# Side-chain substitutions in a minibinder against a DUF695 protein

The target was a DUF695 domain-containing protein from Myxococcota, possibly a single domain of a longer chain. Its binding site consisted mostly of loops, which presented nonpolar side chains, acidic groups and exposed backbone.

Target sequence: MTSTDETDPLVRRLGERVIRVDGARVGAIVESAFPFVLGRIDWRKVPGAQIRVAPPERAAGANCGPGTLDTRSYVEEVKRFFERCVSGTETRPDDWVVYIGDNSDCDYEVKLEAVAELLDEVAEIPEHKYVFPRDASWCFMWSFEDDLHFGRRP

Starting binder, 67 residues in three helices: MEKITELEKEIGLKLIEKINAYRVHLGLPESSSIDEIIQFVEDNFQAPEKRDALVSILEKYKAELEQ

In silico complex, binder last:
């Protein structure tokens, strides 16, 4: 029995716009394209990377005082950053991109246009999250500490 | 050293919980050592000013517990 059936929340929400993929294969793609340190992309070694540093309280989670964005509200900022960065690329809305969450059981390919919905589903998982096209020409990362990164393959 | 604020205490507690949830996923035990939590932040967070602020909060939290 495959683990991609109706019990997978992403498959249930996104339908034909998401497929499960072999995590070892897609992980190798991004690891060969971008520099890693201690199990994550070392963005200090990616020239021209765009970075949005989240406030310290976001690293701990939502609800840390007045004006602190909870995770549901923060996801909207994540989507805006992602969409702004990707709009400068050749990737089209109906193209497939890879999603990797390093604390998730499965990795996926997803239509670019559906990434925003995917982010809603994975937002609460404490992990490093990556989105990149199949050729890894660019990579977006939403880190465990809630910083946002975008860069082109060095 | 300034006394930890209630906001900083909440940040420290939530950060420890979040790091331990991630550790458990990796097959590691939860850590009751604030020094291990600090080391995780120092090793893994790449924005230096934010990293330093969080380490400062965790050090204040540790000092509060040692009273």
């Amino acid at each position: 029995m495959t683990s991609t059936d109706e019990t997978d929340p992403l498959v249930r929400r996104l339908g034909e716009r998401v497929i499960r993929v072999d995590g070892a294969r897609v992980g190798a793609i991004v690891e060969s394209a971008f520099p890693f340190v201690l199990g994550r992309i070392d963005w200090r070694k990616v020239p021209g990377a765009q970075i949005r540093v989240a406030p310290p309280e976001r690293a701990a989670g939502a609800n840390c005082g007045p004006g602190t964005l909870d995770t549901r509200s923060y996801v909207e900022e994540v989507k805006r950053f992602f969409e702004r960065c990707v709009s400068g690329t050749e990737t089209r809305p109906d193209d497939w991109v890879v999603y990797i969450g390093d604390n998730s059981d499965c990795d996926y390919e997803v239509k670019l246009e559906a990434v925003a919905e995917l982010l809603d589903e994975v937002a609460e998982i404490p992990e490093h999250k990556y989105v990149f096209p199949r050729d890894a020409s660019w990579c977006f990362m939403w880190s465990f500490e809630d910083d946002l990164h975008f860069g082109r393959r060095p | 050293m300034e006394k930890i604020t209630e906001l900083e205490k909440e940040i420290g507690l939530k950060l420890i919980e979040k790091i331990n949830a991630y550790r458990v996923h990796l097959g590691l035990p939860e850590s009751s050592s604030i020094d291990e939590i600090i080391q995780f932040v120092e090793d893994n967070f790449q924005a230096p000013e934010k990293r330093d602020a969080l380490v400062s909060i965790l050090e204040k939290y540790k000092a509060e517990l040692e009273q």

Helix 1 of the binder lay along the target's Cys64, Glu57, Ala60, Pro126, Phe144, Asp102 and Asn103. The end of helix 2, the following loop and helix 3 met the target's Arg40, Val53 to Pro56, Glu145 and Asp147. Below, residues belong to the binder unless marked as the target's.

Every structure and outcome here was computed by prediction, and none was measured in a laboratory. Each design was built on, and compared with, the best sequence so far, called the baseline.

## Design 1: positions 18, 40, 46 and 50

With p.Lys18Arg/p.Phe40Met/p.Gln46Met/p.Lys50Glu, predicted affinity fell steeply, and no reliable complex emerged. Lys18 and Gln46 had both hydrogen-bonded to target backbone, while Phe40 only grazed target Phe144. Lys50, in helix 3, had formed a salt bridge with target Asp147. Glutamate there would face a like charge, a plausible cause among the four changes.

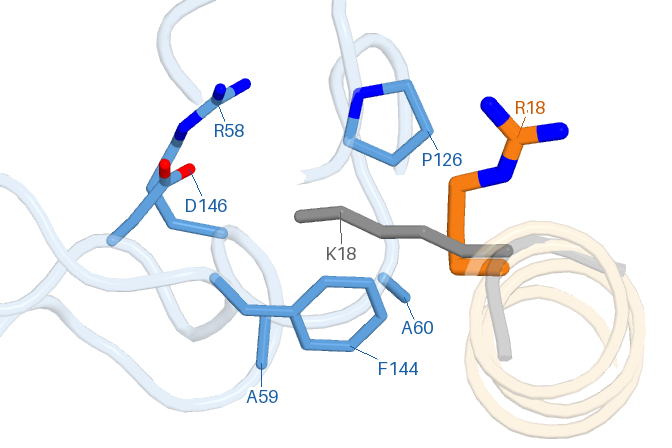
The p.Lys18Arg substitution overlaid on the baseline pose near target Ala59, Phe144 and Asp146, with the old side chain gray, the new one orange and target residues blue. In every panel, a dashed line is a polar contact in that particular model; the text goes by what most predictions agree on, which may be fewer bonds.

## Design 2: positions 47 and 53

The pair p.Ala47Asn/p.Ala53Glu was far inferior by the score. Ala47, in the loop, had rested against target Val53, and Ala53, in helix 3, had brushed target Pro56. The variant could not be placed with confidence, and these modest contacts did not explain so large a loss.

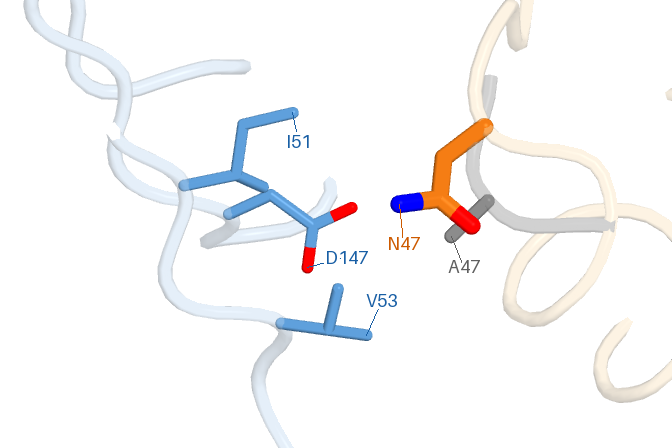
The p.Ala47Asn substitution overlaid on the baseline pose beside target Ile51, Val53 and Asp147.

## Design 3: positions 43 and 50

The substitutions p.Asp43Glu/p.Lys50Tyr were predicted to diminish binding greatly, leaving the pose uncertain. Asp43, in helix 2, had scarcely reached target Leu38. Lys50 was the likelier loss: besides its salt bridge, it had hydrogen-bonded to the backbone of target Ala54 and Glu145, a combination that neutral tyrosine could not supply.

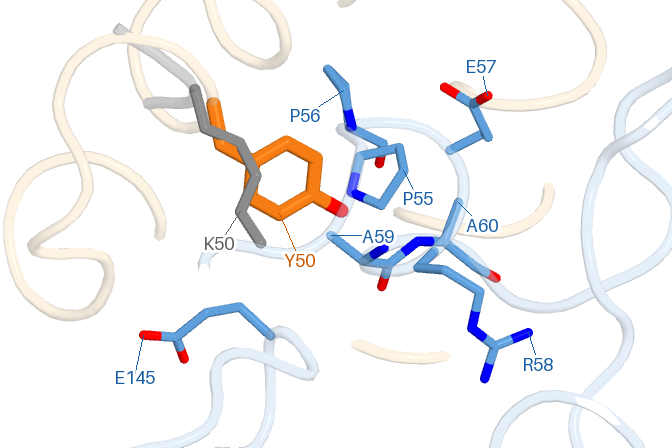
The p.Lys50Tyr substitution overlaid on the baseline pose near target Pro55, Pro56 and Glu145.

## Design 4: positions 25 and 26

Predicted affinity rose with p.His25Leu/p.Leu26Lys, which became the baseline. Both positions lay late in helix 1. Leu25 gave up the histidine's hydrogen bond to target Asn103 but packed against both that residue and target Pro126. Where Leu26 had made no lasting contact, Lys26 formed a salt bridge with target Asp102 and hydrogen bonds to its backbone and to target Asn103. The pair apparently matched a nonpolar group to the proline and a positive charge to the acidic loop.

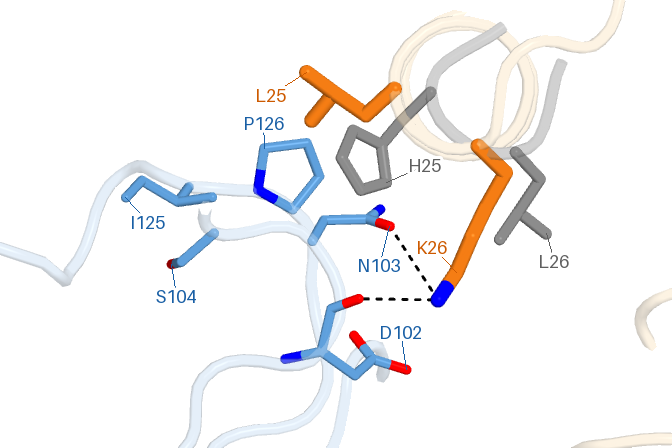
The p.His25Leu/p.Leu26Lys pair with target Asp102, Asn103 and Pro126.

## Design 5: positions 7, 14, 25 and 45

The combination p.Leu7Gln/p.Lys14Ala/p.Leu25Phe/p.Phe45Ile was inferior by the score. Ala14 and Phe25 kept their predecessors' partners, but Gln7 lost a faint contact with target Cys64 and Gly65. In the loop, Ile45 retained target Glu145 while losing target Phe144, suggesting that the aromatic ring had provided useful reach. Lys18 and Lys26 also each lost a hydrogen bond to target backbone.

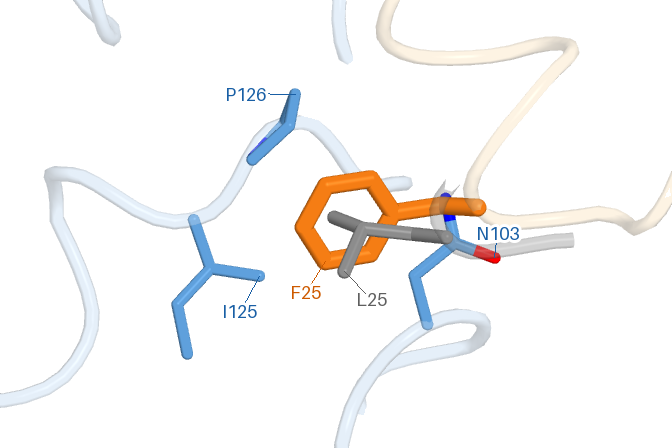
The p.Leu25Phe substitution beside target Asn103, Ile125 and Pro126.

## Design 6: positions 19, 21, 46 and 54

For p.Ile19Leu/p.Ala21Glu/p.Gln46Met/p.Leu54Met, predicted affinity dropped sharply and the placement was unreliable. Ile19 had packed against target Phe144 and Leu54 against target Pro56, while Ala21 lay at the edge of target Pro126. Methionine could not reproduce the hydrogen bonds from Gln46 to the backbone of target Ile41 and Trp43, although altered packing or the added negative charge might equally have mattered.

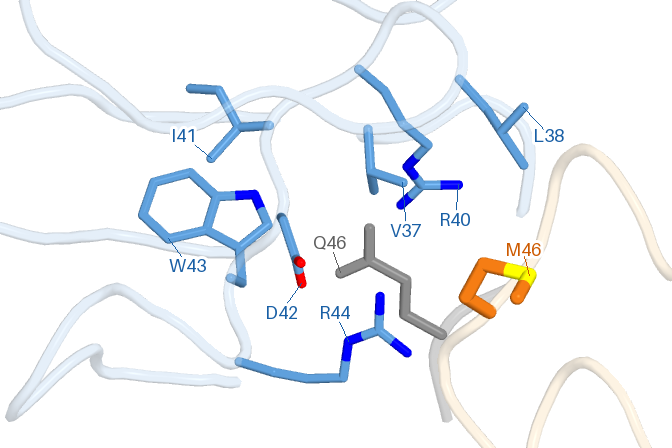
The p.Gln46Met substitution overlaid on the baseline pose near target Arg40, Ile41 and Trp43.

## Design 7: positions 14, 15, 20 and 47

The set p.Lys14Leu/p.Leu15Trp/p.Asn20Gln/p.Ala47Asn was predicted to boost binding and was carried forward. In helix 1, Lys14 and Leu15 had both touched target Ala60. Leu14 now met target Leu69, while Trp15 spread across target Ala59, Phe144 and Glu145 and hydrogen-bonded to the backbone of target Pro56. Tryptophan's broad ring and hydrogen-bond donor seemed well suited to this mixed surface.

Glu10 also gained a hydrogen bond to target Thr68, though Lys18 and Tyr22 each lost one. Position 20 still had no steady partner. Asn47 stayed against target Val53, and its tolerance here cast suspicion on Glu53 in design 2.

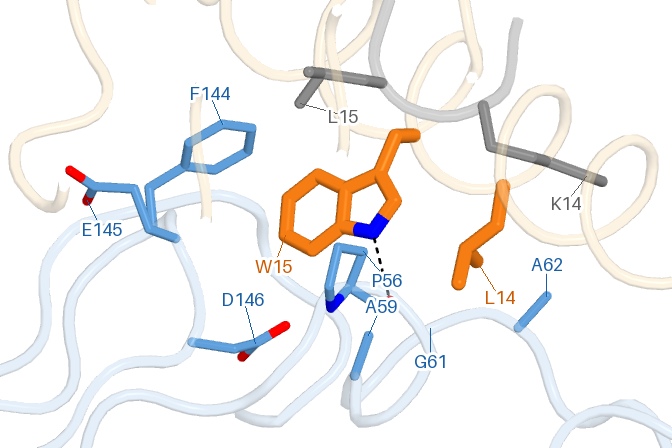
The p.Lys14Leu/p.Leu15Trp pair near target Pro56, Ala59, Phe144 and Glu145.

## Design 8: positions 7 and 11

A large fall in predicted affinity followed p.Leu7Arg/p.Ile11Leu. Early in helix 1, Leu7 and Ile11 had both packed against target Leu69, with Ile11 also covering target Pro56 and Glu57. The binder shifted, leaving Arg7 and Leu11 only glancing contacts with target Ala60 and Ala62, respectively, and Glu10 lost its hold on target Thr68 and Leu69. This nonpolar cluster appeared to help position the helix.

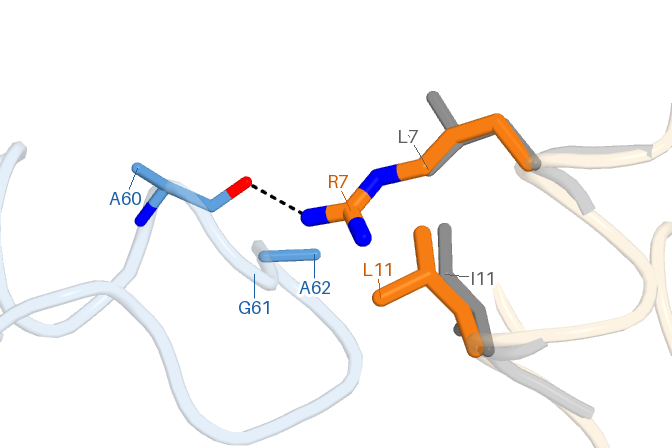
The p.Leu7Arg/p.Ile11Leu pair near target Ala60, Gly61 and Ala62, with the old binder overlaid on the new pose.

## Design 9: positions 10, 18, 25 and 50

By the score, p.Glu10Leu/p.Lys18Glu/p.Leu25Phe/p.Lys50Arg was markedly inferior, and it yielded no trustworthy pose. Lys18 had by now formed a salt bridge with target Asp146, so glutamate would have turned attraction into repulsion. Leu10 could not keep the side-chain hydrogen bond to target Thr68, and positions 25 and 50 both became bulkier. The effects could not be separated.

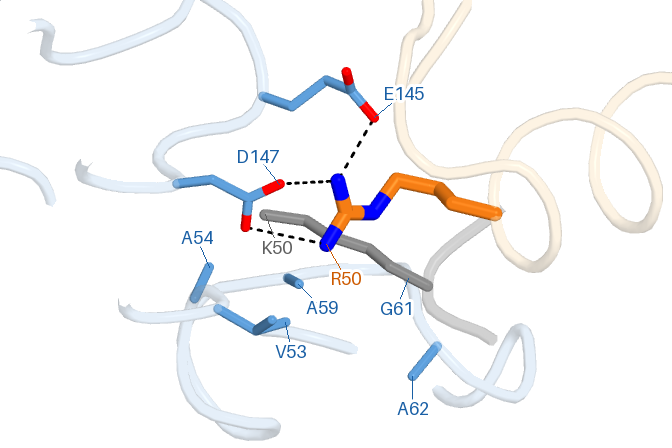
The p.Lys50Arg substitution near target Ala54, Glu145 and Asp147.

## Design 10: positions 21 and 47

The pair p.Ala21Arg/p.Asn47Ala was superior by the score and became the baseline. Arg21, in helix 1, preserved the alanine's packing against target Pro126 and added a hydrogen bond to the backbone of target Glu124, as its long, donor-tipped side chain allowed. The restored Ala47 still touched target Val53, and Trp15 gained contact with target Asp146. The new hydrogen bond was a plausible contributor, but neither substitution was tested alone.

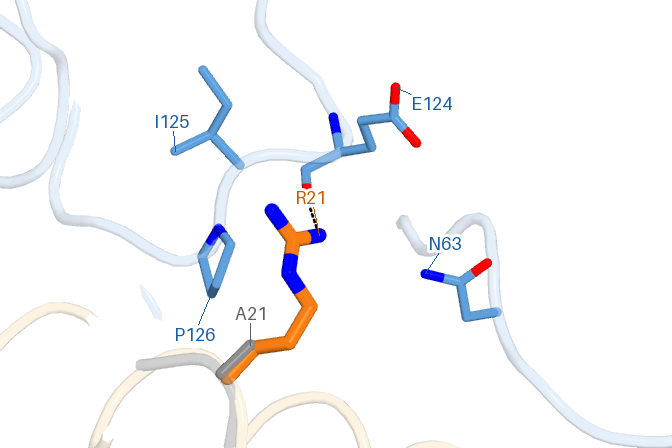
The p.Ala21Arg substitution with target Glu124, Ile125 and Pro126.

## Design 11: positions 10, 21, 26 and 50

Predicted binding was much diminished by p.Glu10Thr/p.Arg21His/p.Lys26Tyr/p.Lys50Trp, with no dependable structure for the complex. The aromatic replacements for Lys26 and Lys50 could not form their salt bridges with target Asp102 and Asp147. Thr10 and His21 were also shorter than the residues that had reached the backbone of target Thr68 and Glu124, respectively.

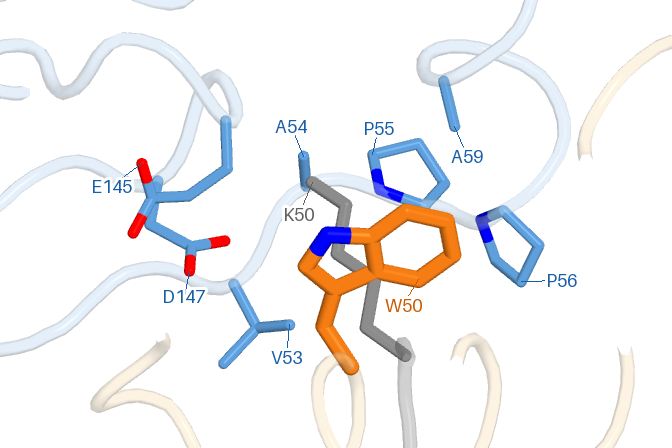
The p.Lys50Trp substitution near target Val53, Pro56, Glu145 and Asp147.

## Design 12: positions 14 and 21

Introducing p.Leu14Thr/p.Arg21Tyr made predicted affinity fall substantially, and the binder's placement became doubtful. Threonine offered less nonpolar surface to target Leu69, and a rigid tyrosine might not have followed arginine's path to the backbone of target Glu124. Earlier designs had docked without either Leu14 or Arg21, so those lost contacts explained the result only partly.

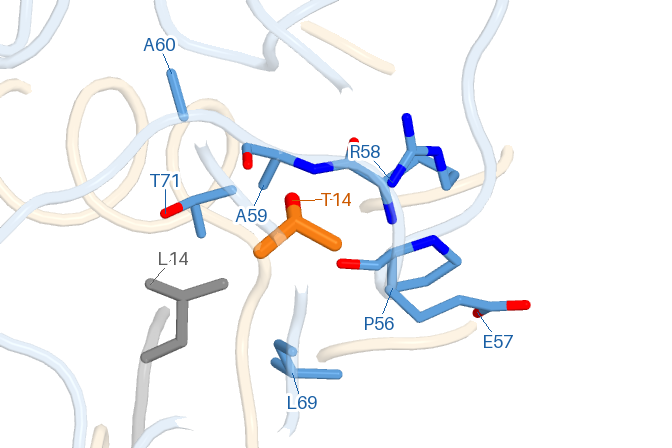
The p.Leu14Thr substitution overlaid on the baseline pose near target Ala60, Leu69 and Thr71.

## Design 13: positions 10, 25, 40 and 50

The variant p.Glu10Leu/p.Leu25Phe/p.Phe40Trp/p.Lys50Ile proved far inferior by the score and lacked a credible pose. Nonpolar side chains replaced Glu10, which had hydrogen-bonded to target Thr68 and Leu69, and Lys50, the partner of target Asp147. Larger side chains at positions 25 and 40 might also have crowded target Pro126 and Phe144, respectively.

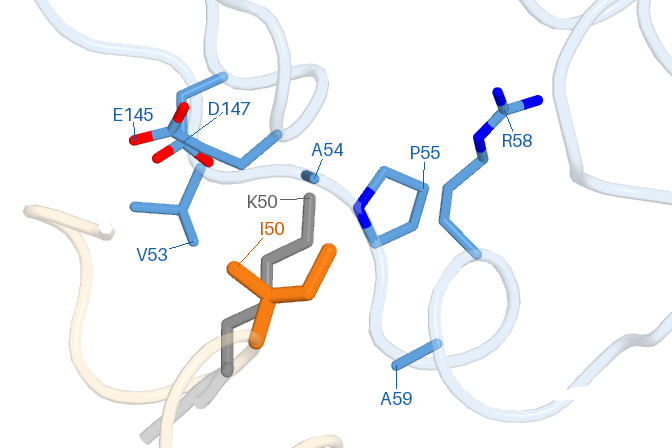
The p.Lys50Ile substitution near target Val53, Ala54, Glu145 and Asp147.

## Design 14: positions 15 and 46

Predicted affinity fell a long way with p.Trp15Thr/p.Gln46Glu. Thr15 maintained none of the tryptophan's contacts with target Pro56, Ala59 and Phe144 to Asp146, and Glu10 and Ile11 each lost part of their hold on the target. Glu46 did gain a salt bridge with target Arg40 and a backbone hydrogen bond to target Glu145. These additions apparently could not offset the missing ring.

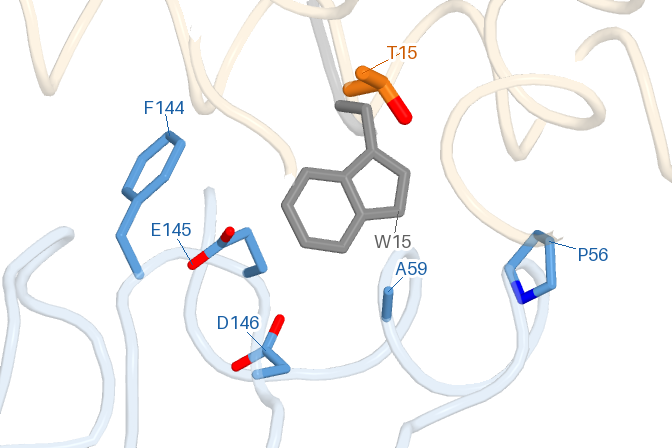
The p.Trp15Thr substitution near target Pro56, Ala59, Phe144 and Asp146.

## Design 15: positions 10 and 50

The pair p.Glu10Tyr/p.Lys50Ile was predicted to diminish binding severely, and no convincing complex formed. Tyrosine was probably a poor geometric match for the hydrogen bonds around target Thr68. Isoleucine offered nonpolar surface for target Val53 and Pro56, but no amino group for the neighboring backbone or for target Asp147.

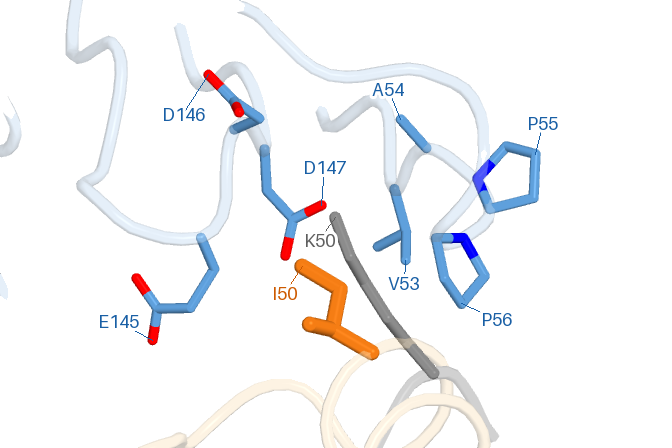
The p.Lys50Ile substitution overlaid on the baseline pose beside target Val53, Pro56 and Asp147.

## Design 16: positions 45 and 50

With p.Phe45Leu/p.Lys50Glu, the binder was greatly inferior by the score and its pose was unresolved. Leucine removed the ring that had lain against target Phe144 and Glu145. As in design 1, Glu50 would have brought a negative charge toward target Asp147, making repulsion a likely contributor.

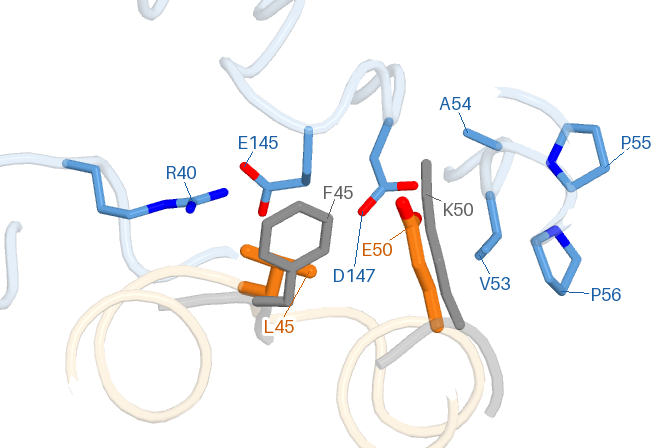
The p.Phe45Leu/p.Lys50Glu pair near target Arg40, Val53, Glu145 and Asp147.

## Design 17: positions 17, 21, 46 and 50

A steep decline in predicted affinity accompanied p.Glu17Asp/p.Arg21Ile/p.Gln46Arg/p.Lys50Arg, which could not be docked reliably. Glu17, in helix 1, had only skimmed target Asn63. Ile21 lacked a side-chain donor for the backbone of target Glu124, Arg46 would have placed a like charge beside target Arg40, and Arg50 changed the shape of the group facing target Asp147.

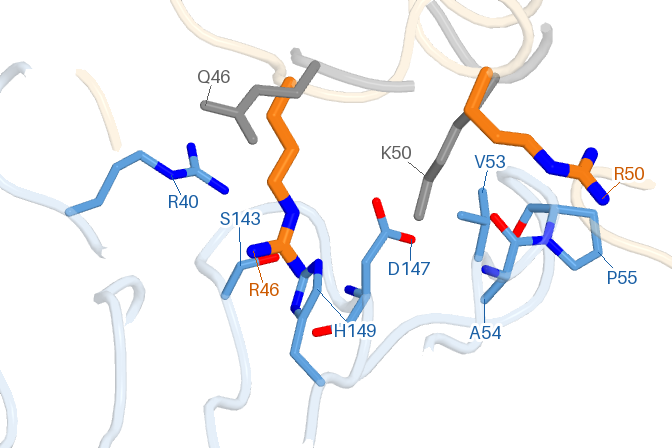
The p.Gln46Arg/p.Lys50Arg pair overlaid on the baseline pose near target Arg40, Val53 and Asp147.

## Design 18: positions 22 and 50

The substitutions p.Tyr22His/p.Lys50Arg were predicted to diminish binding strongly, again without a secure pose. Tyr22, in helix 1, had spanned target Pro126, Glu127 and Phe144, a surface that the smaller histidine might cover poorly. Arg50 kept the positive charge, so its repeated poor showing hinted that lysine's compact tip mattered too, although it was never tested alone.

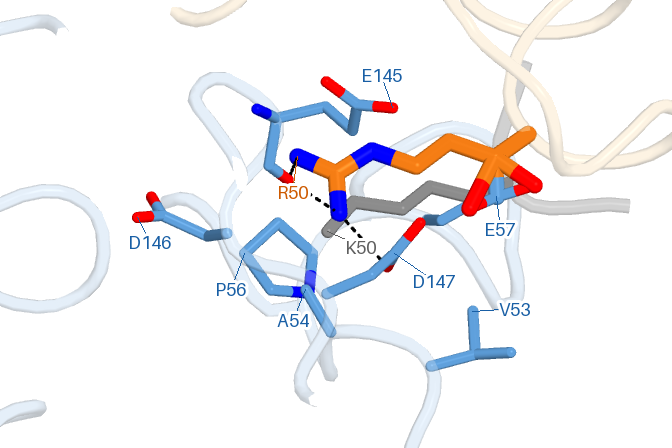
The p.Lys50Arg substitution with target Val53, Ala54, Glu145 and Asp147.

## Design 19: positions 22 and 53

For p.Tyr22Glu/p.Ala53Lys, predicted affinity fell considerably. Glu22 kept target Phe144 and hydrogen-bonded to target Asn103, but it lost target Pro126 and Glu127 and sat close to the like charge of target Asp102. Lys53 only grazed target Pro56 and Glu57. The binder shifted, and although Gln46 regained hydrogen bonds to target backbone, Glu10 lost target Thr68. Repulsion and poorer packing at position 22 were plausible causes.

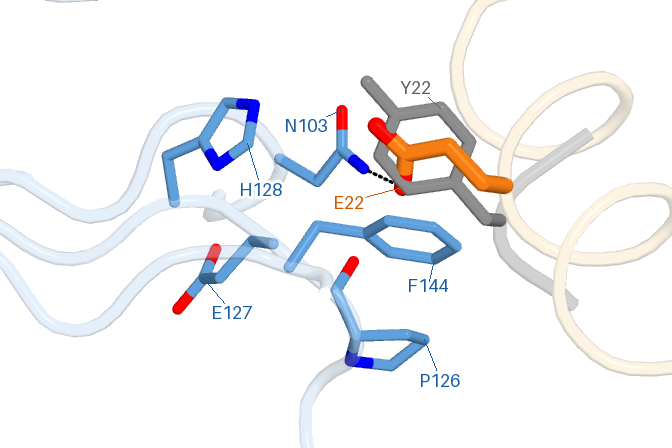
The p.Tyr22Glu substitution near target Asn103, Pro126, Glu127 and Phe144.

## The resulting binder and the target's preferences

Design 10 was the best overall, far superior to the starting binder by the score and with a confidently predicted interface. It carried p.Lys14Leu/p.Leu15Trp/p.Asn20Gln/p.Ala21Arg/p.His25Leu/p.Leu26Lys.

Final sequence: MEKITELEKEIGLLWIEKIQRYRVLKGLPESSSIDEIIQFVEDNFQAPEKRDALVSILEKYKAELEQ

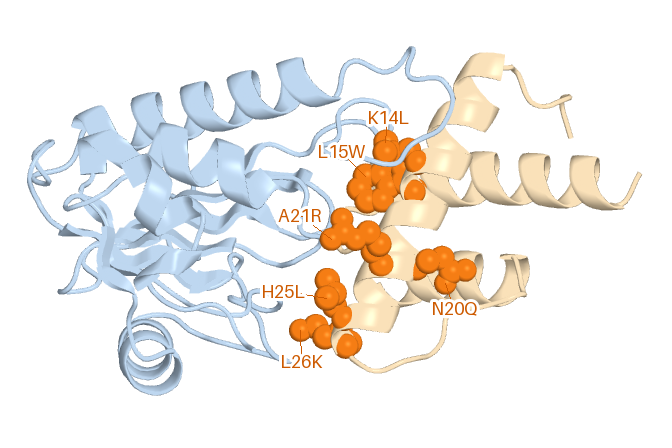
The whole final complex, with the target pale blue, the binder pale orange and side chains that differ from the start shown as orange spheres.

Because substitutions always came in groups, the preferences at individual positions remained inferences. The predictions favored a nonpolar core around target Phe144, made of Trp15, Ile19, Tyr22, Phe40 and Phe45. Aliphatic side chains extended it, with Ile11 and Leu14 against target Leu69 and Leu25 against target Pro126. Target Val53 accepted either alanine or asparagine at position 47.

Around this core, the predictions favored lysines at positions 18, 26 and 50, paired with target Asp146, Asp102 and Asp147, respectively. Long polar side chains secured the edges, with Glu10 at target Thr68 and Leu69, Arg21 at the backbone of target Glu124, and Gln46 beside target Arg40.

The predictions disfavored designs that put acidic residues at positions 18, 22 or 50, shrank the rings at 15, 22 or 45, removed Glu10, or disturbed the Leu7 and Ile11 pair. Most consistently, they favored keeping Lys50, since every design that replaced it, even with arginine, was predicted to bind far more weakly.